# Side-chain swaps in a minibinder against a Campylobacter RICIN domain-containing protein

Target, a RICIN domain-containing protein from Campylobacter (possibly a single domain of it): MPLAIINPRGSSLTVWALAEGNWVWGYTLDRSIDFGGARLWQVINLGGDIALIKNVRTGNCLHDEGRGVTHRTCNKNSKNQQWELFAMDNGAVMIRSTASNNCLRTEYGDIVQIDSVFSITMEQCTLEPNLDQQWIFIPAPIEASPLLGDK

Starting binder, 91 residues: SRRRRERGILQLHLRGVEKMRRLFELTRESYRRRFEEAMAKTDSEEERAEIRRKFEKAMEHADRSNRLFEKYYAPSDPEAQAELIESLAGN

In silico complex, binder last:
């Protein structure tokens, strides 16, 4: 099932550059919607709340690079692609790398641009409310525009 | 059955929508708190004006993000909702 991975800062996890090894970004919802399957992910359970996070458009998996994340050829045995998913009391999910023990974070700044793209970083997980490390996985169709129209 | 699968997908989707709505509320609350704290730390008219401008821009972004989320992920129209669920359940 294709899933959008959306942060409450208005950041949707999205592949812009389709070639393997390129950075994964966050996009504002109005920009992300135009990416079709590149904004959508499949969660492949490996057991014990550990998963691969596979991009629908590229077929590549989310890969922890230390400072950020890329999409690379899927390898279920790579700790850099093994993500621990755990639910918070508010219903959000935190996404922790088993390679670094850091959490997926959408970088927020003091300035939000209309065509904003967000850097996606790996940061120390915080157990306190930290909205920039909190994500919602929500089902979405690849082609949203024809079904929902331009509203 | 197809109807049972579609009901299961609808419930999962609606739970996601409810969670996202709550998180948008928390985001706006966070921006208000940040604004109030920043305003309390300065008497400079120039700094206060800039703090207010940044807060208004952040709140506009939060409201826009919420509206876009509702538009693309949470249609309230029953026909559009049915089309969304059918597409998600479709092959």
């Amino acid at each position: 099932m294709p899933l959008a991975i959306i942060n409450p800062r208005g950041s949707s996890l999205t592949v812009w550059a389709l070639a393997e090894g390129n950075w994964v970004w966050g996009y504002t919802l109005d920009r992300s919607i135009d990416f079709g399957g590149a904004r959508l992910w499949q969660v492949i359970n490996l057991g014990g709340d550990i998963a691969l996070i596979k991009n629908v458009r590229t077929g590549n998996c989310l890969h922890d690079e230390g400072r950020g994340v890329t999409h690379r050829t899927c390898n279920k045995n790579s700790k850099n692609q093994q993500w621990e998913l755990f639910a918070m009391d508010n219903g959000a999910v935190m996404i922790r790398s088993t390679a670094s023990n850091n959490c997926l974070r959408t970088e927020y700044g003091d300035i939000v641009q209309i065509d904003s793209v967000f850097s996606i970083t790996m940061e120390q997980c915080t157990l306190e409310p930290n909205l920039d490390q909190q994500w919602i996985f929500i089902p979405a169709p690849i082609e949203a525009s024809p079904l929902l129209g331009d509203k | 059955s197809r109807r049972r699968r579609e009901r299961g997908i609808l419930q999962l989707h609606l739970r996601g929508v409810e969670k996202m709505r709550r998180l948008f509320e928390l985001t706006r609350e966070s921006y208000r708190r940040r604004f109030e704290e920043a305003m309390a730390k300065t008497d400079s008219e120039e700094e206060r004006a800039e703090i207010r401008r940044k807060f208004e821009k952040a709140m506009e972004h939060a409201d826009r993000s919420n509206r876009l989320f509702e538009k693309y992920y949470a249609p309230s129209d029953p026909e559009a909702q049915a089309e969304l669920i059918e597409s998600l359940a479709g092959n």

The site centred on the target's strand residues Ala4, Ile6, Ala92, Ile136 and Ile138. Around this nonpolar patch lay loops carrying Pro8, Arg9, Leu131 and the stretch from Pro139 to Leu148, and helical segments carrying Leu29, Asp30 and Arg39. The binder laid helices 1 and 2 across the patch, with helix 3 beside target Pro141.

All structures and binding effects described here came from computation, and none was measured. Each variant carried one swap made in the parent, meaning the best design up to that point.

## Lysine in place of Arg34

Arg34, on binder helix 1, only grazed target Tyr108. With lysine there, predicted binding was about the same, and the parent was kept. The lysine brushed target Tyr108, Asp110 and Ile111. Binder His61 gained contact with target Ile114, while binder Tyr31 lost its hydrogen bond to target Arg9. Either positive side chain apparently suited this peripheral position.

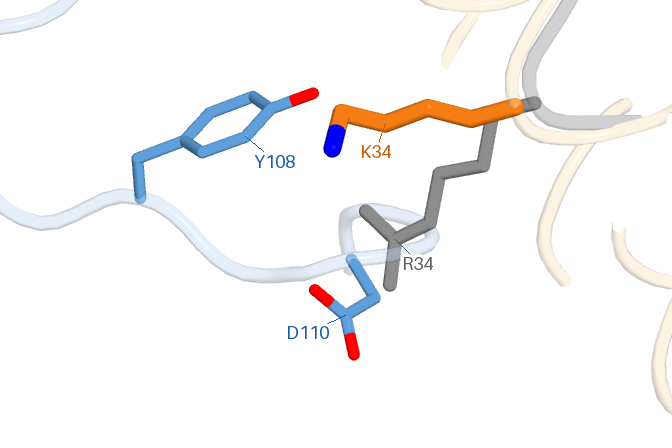
Lysine (orange) in place of binder Arg34 (gray), with target Tyr108 and Asp110 (blue). Throughout, dashed lines are the polar contacts of just the one model drawn; a bond that most other predictions lack is treated as absent in the text.

## Phenylalanine in place of Lys19

Binder Lys19, on helix 1, lay against target Gly91 and Ile136. Phenylalanine was predicted to destabilize the complex severely. The variant could not be placed reliably on the target, so its contacts were unknown. A rigid ring may not have fitted where the slender, flexible lysine had lain.

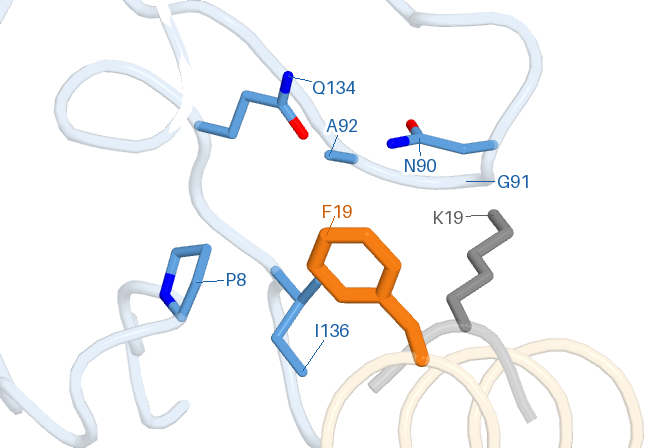
Phenylalanine in place of binder Lys19, with target Asn90, Gly91, Ala92 and Ile136.

## Isoleucine in place of Phe69

From binder helix 2, Phe69 covered target Ile6 and Ile138. The isoleucine variant was a far poorer predicted binder. Its side chain met target Leu29 instead, and new contacts from binder Lys71 and Tyr72 to target Ser145 through Leu147 did not compensate. Although also hydrophobic, the shorter, branched isoleucine probably lacked the reach to cover the central strands.

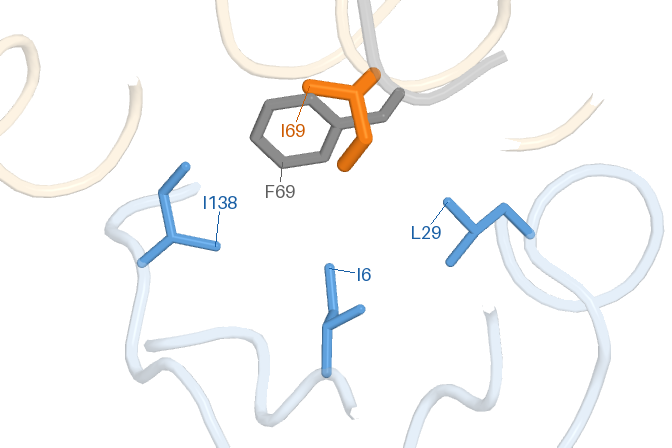
Isoleucine in place of binder Phe69, with target Ile6, Leu29 and Ile138.

## Tryptophan in place of Leu23

Leu23, on binder helix 1, nestled among target Pro8, Ala92 and Ile136. Swapping in tryptophan was predicted to destabilize the complex greatly. The indole kept target Pro8 and Ala92 and reached Asn90, Leu131 and Gln134, but lost Ile136. Binder His13 and Asn91 also gained contacts. The ring was perhaps too bulky to seat as leucine had, despite touching more of the target.

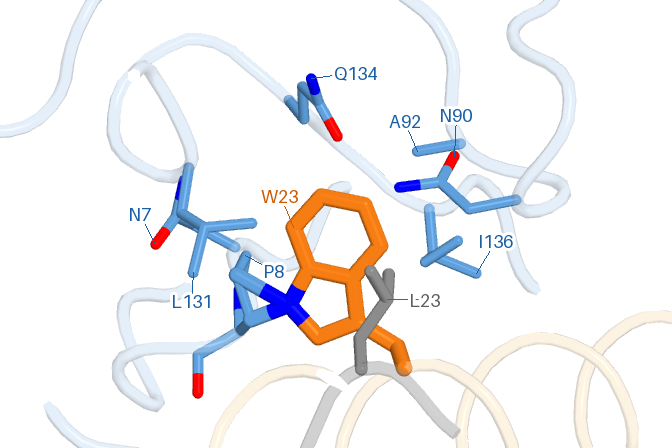
Tryptophan in place of binder Leu23, with target Pro8, Ala92, Leu131 and Ile136.

## Alanine in place of Tyr73

Binder Tyr73, on helix 2, rested on target Ala4, Ile6, Ile138 and Ala140 and hydrogen-bonded to Arg39. Alanine made a much poorer predicted binder, for which no dependable bound arrangement emerged. Cutting the ring back to a methyl group likely removed a main anchor on the nonpolar patch.

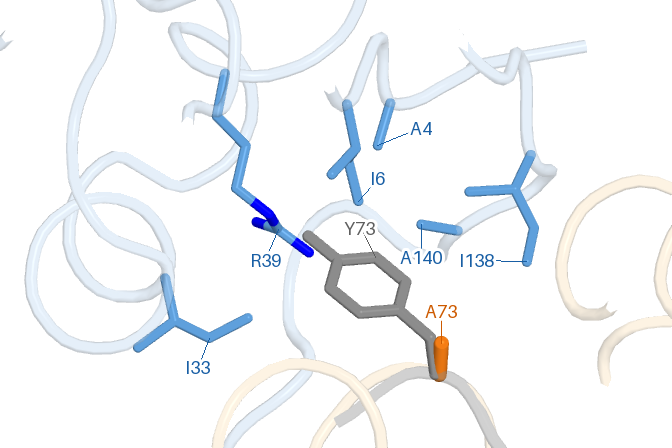
Alanine in place of binder Tyr73, laid onto the parent's pose, with target Ala4, Ile6, Arg39 and Ile138.

## Threonine in place of Leu84

On binder helix 3, Leu84 leaned against target Pro141. Threonine left the predicted stability of the complex essentially unchanged and was not carried forward. It only skimmed the proline, and binder Lys71 lost contact with target Asp150. Tolerance of a smaller, more polar residue suggested that this leucine contact contributed little.

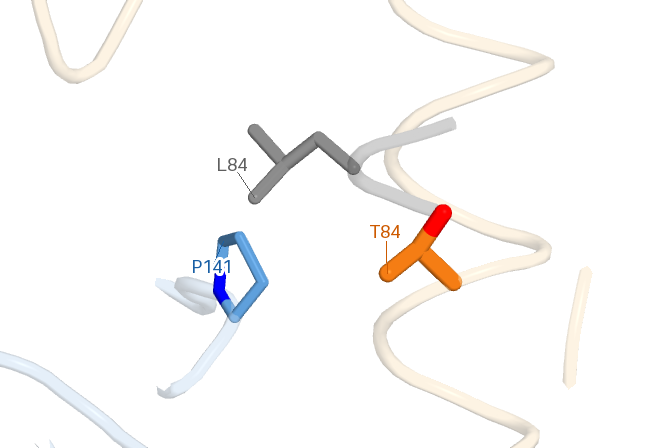
Threonine in place of binder Leu84, with the parent laid onto the variant's pose beside target Pro141.

## Alanine in place of Leu23

This swap shortened the binder leucine that sat among target Pro8, Ala92 and Ile136. It was predicted to destabilize the complex sharply, and the binder's placement became uncertain. Alanine was probably too small to fill the space between those nonpolar residues. Together with the tryptophan result, this pointed to a need for a particular size.

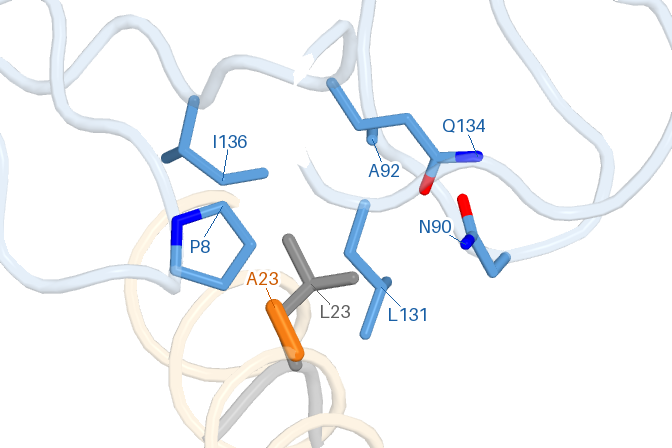
Alanine in place of binder Leu23, laid onto the parent's pose, with target Pro8, Ala92 and Ile136.

## Alanine in place of Gly16

Gly16, on binder helix 1, made only glancing contact with target Ile136 and Ile138. The alanine variant was a better predicted binder and became the parent. Its methyl group settled against target Ile138, while binder Lys71 lost contact with target Asp150. Alanine plausibly filled a small gap over the strand, and its greater helix propensity may also have steadied the binder.

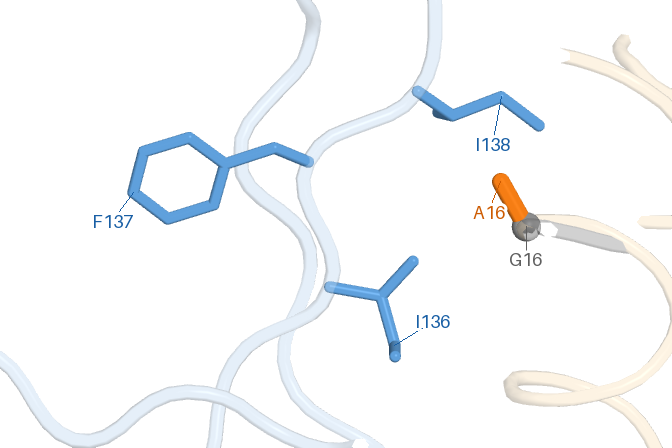
Alanine in place of binder Gly16, with target Ile136, Phe137 and Ile138.

## Glutamine in place of Arg53

In the new parent, Arg53 on helix 2 scarcely reached target Val112. The glutamine variant was neither a better nor a poorer predicted binder, so arginine stayed. Glutamine made no lasting target contact, and binder Ala58 parted from target Ile111. This edge of the interface seemed to matter little.

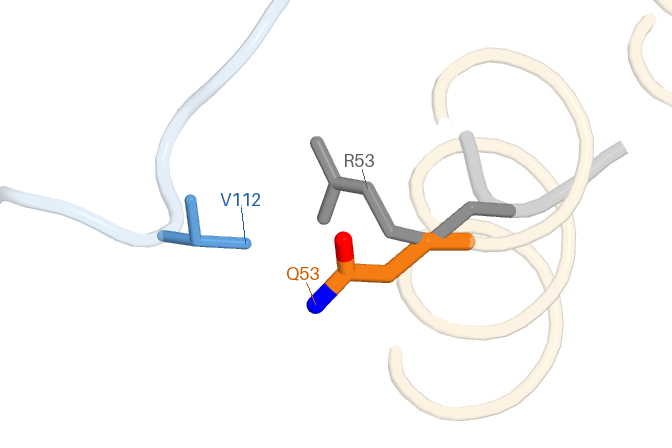
Glutamine in place of binder Arg53, with target Val112.

## Phenylalanine in place of Leu23

Binder Leu23 still contacted target Pro8, Ala92 and Ile136. Phenylalanine there gave a far poorer predicted binder. The ring kept those partners and added target Asn90 and Leu131, but neighbouring binder Phe24 lost contact with target Pro8. Since alanine and both aromatic residues fared badly, the spot appeared to select for leucine's size and shape beyond hydrophobicity alone.

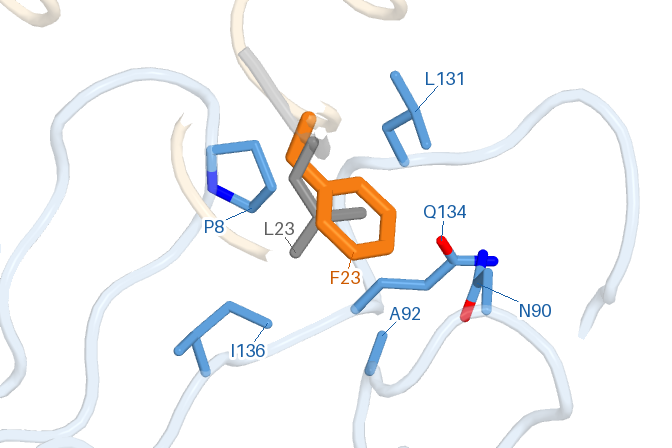
Phenylalanine in place of binder Leu23, with target Pro8, Asn90, Ala92, Leu131 and Ile136.

## Alanine in place of Leu12

Leu12, on binder helix 1, touched target Met1 and Pro139. Alanine was predicted to stabilize the complex, and this variant, which also carried Ala16, became the parent.

Ala12 itself had no persistent target contact. Binder His13 now met target Pro139, and binder Lys71 lay against target Pro146 and formed a backbone-to-backbone hydrogen bond with Leu147. In exchange, binder Met20 left target Pro8, binder Phe69 left target Leu29, and binder Tyr73 lost its hydrogen bond to target Arg39. Removing bulk may have let the binder settle differently against the target's C-terminal loop.

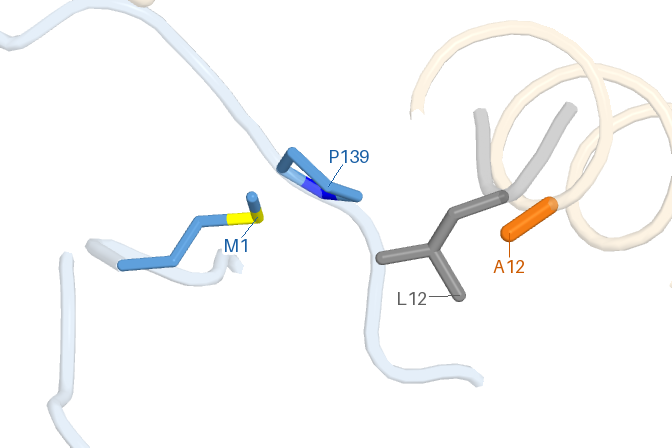
Alanine in place of binder Leu12, with target Met1 and Pro139.

## Valine in place of Ala80

Binder Ala80, on helix 3, lightly brushed target Leu147. With valine, the design was a poorer predicted binder. Valine pressed against that leucine, but the contacts that binder His13 and Lys71 had just gained disappeared, even as binder Met20, Tyr73 and Leu84 recovered earlier ones. Valine may have competed with binder Lys71 for the target loop, and its branched side chain also suits helices less well.

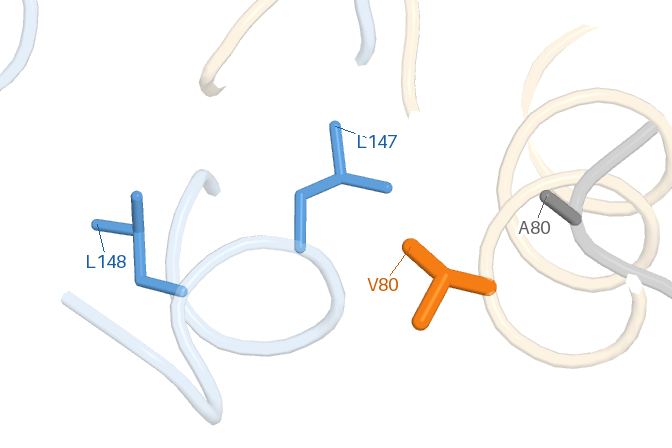
Valine in place of binder Ala80, with target Leu147 and Leu148.

## Proline in place of His61

His61, on binder helix 2, hydrogen-bonded to the backbone of target Arg9. Proline was predicted to destabilize the complex strongly. It made no stable target contact, and among other shifts, the distant binder Asn91 lost its hold on target Ile142. Proline cannot donate a hydrogen bond and tends to distort helices, so either effect could have been responsible.

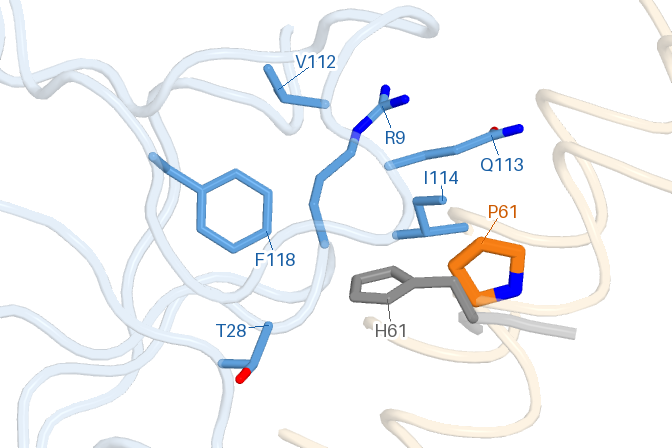
Proline in place of binder His61, with target Arg9, Thr28, Val112 and Ile114.

## Lysine in place of Arg64

Binder Arg64, on helix 2, formed a salt bridge with target Asp30. Lysine yielded a poorer predicted binder, although the bridge survived. Binder Met20 and Tyr72 gained contacts, while binder His13, Leu26 and Lys71 lost theirs with target Pro139, Leu131 and Pro146, respectively. Charge alone seemed insufficient, and arginine's longer reach may have allowed the pairing without shifting the rest of the interface.

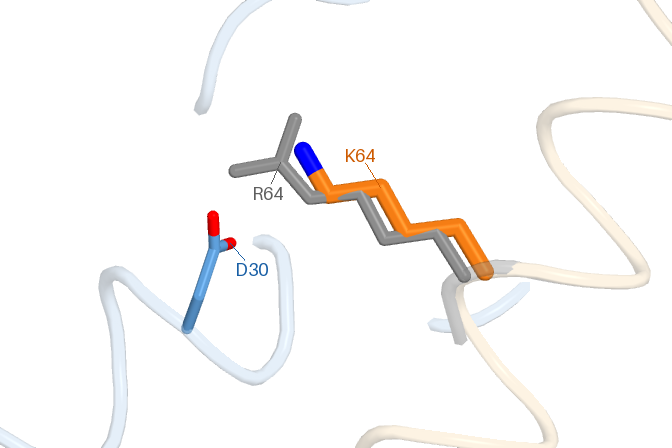
Lysine in place of binder Arg64, with target Asp30.

## Aspartate in place of Ser76

Ser76, in the loop between binder helices 2 and 3, had no regular partner on the target. Aspartate was predicted to destabilize the complex. It found no partner either, and contacts elsewhere shifted just as they had with valine at position 80. Direct contacts did not explain the result, though the new charge might have altered the loop's shape.

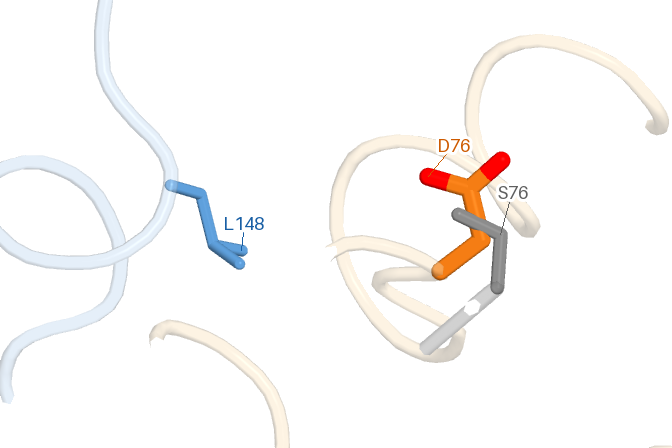
Aspartate in place of binder Ser76, with target Leu148.

## Phenylalanine in place of Tyr73

In this parent, binder Tyr73 covered target Ala4, Ile6, Ile138 and Ala140. The phenylalanine variant was a poorer predicted binder. Its ring kept the strand contacts but lost target Ala140. Binder Ile9, His13 and Lys71 also shed contacts, while binder Met20, Phe69 and Tyr72 gained some. The parent already lacked the hydrogen bond to target Arg39, so losing it could not be the explanation. The hydroxyl may instead have helped position the ring.

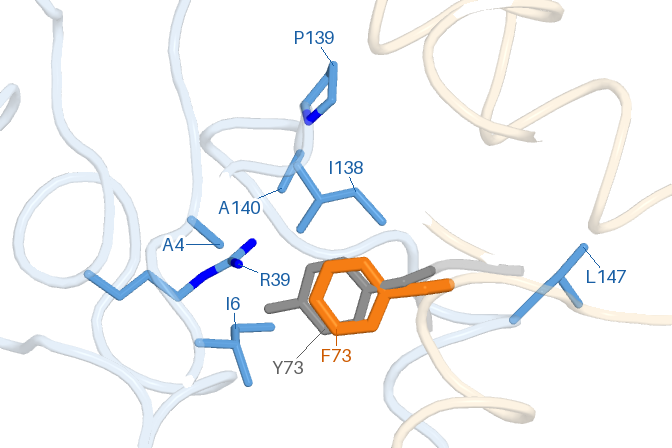
Phenylalanine in place of binder Tyr73, with target Ala4, Ile6, Arg39, Ile138 and Ala140.

## The final design

The best design carried alanine in place of both Leu12 and Gly16. It was a better predicted binder than the starting design, and its interface was modelled with confidence.

Final binder: SRRRRERGILQAHLRAVEKMRRLFELTRESYRRRFEEAMAKTDSEEERAEIRRKFEKAMEHADRSNRLFEKYYAPSDPEAQAELIESLAGN

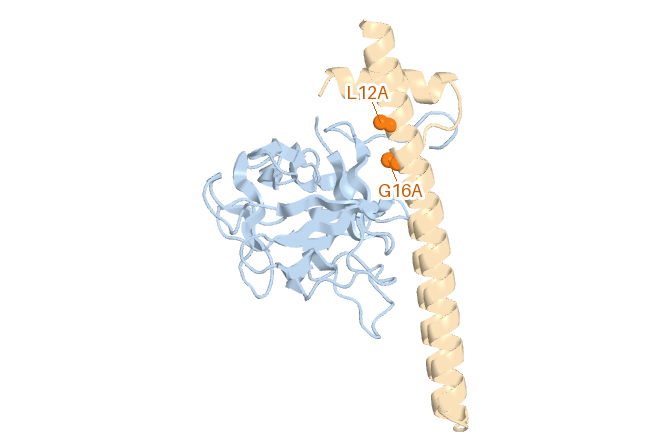
The whole final complex, with the target in pale blue, the binder in pale orange and the side chains that differ from the start as orange spheres.

## What this target wanted from a binder

The predictions favored closely fitted nonpolar side chains over the target's strands. On helix 2, that meant binder Phe69 and Tyr73 covering target Ile6 and Ile138, with tyrosine preferred to phenylalanine at 73. On helix 1, it meant binder Leu23 among target Pro8, Ala92 and Ile136, a methyl group at binder position 16 against target Ile138, and a small residue at binder position 12.

Around that core, they favored keeping the binder's flexible Lys19 beside target Gly91, its His61 bonded to the backbone of target Arg9, and its Arg64 paired with target Asp30. Binder positions 34, 53 and 84 tolerated the one swap tried at each.

The changes to avoid in the binder, as modelled, were aromatic bulk at 19 or 23, smaller side chains at 23, 69 or 73, proline at 61, lysine at 64, aspartate at 76 and valine at 80. Fit appeared to matter more for predicted binding than how much of the target a side chain touched.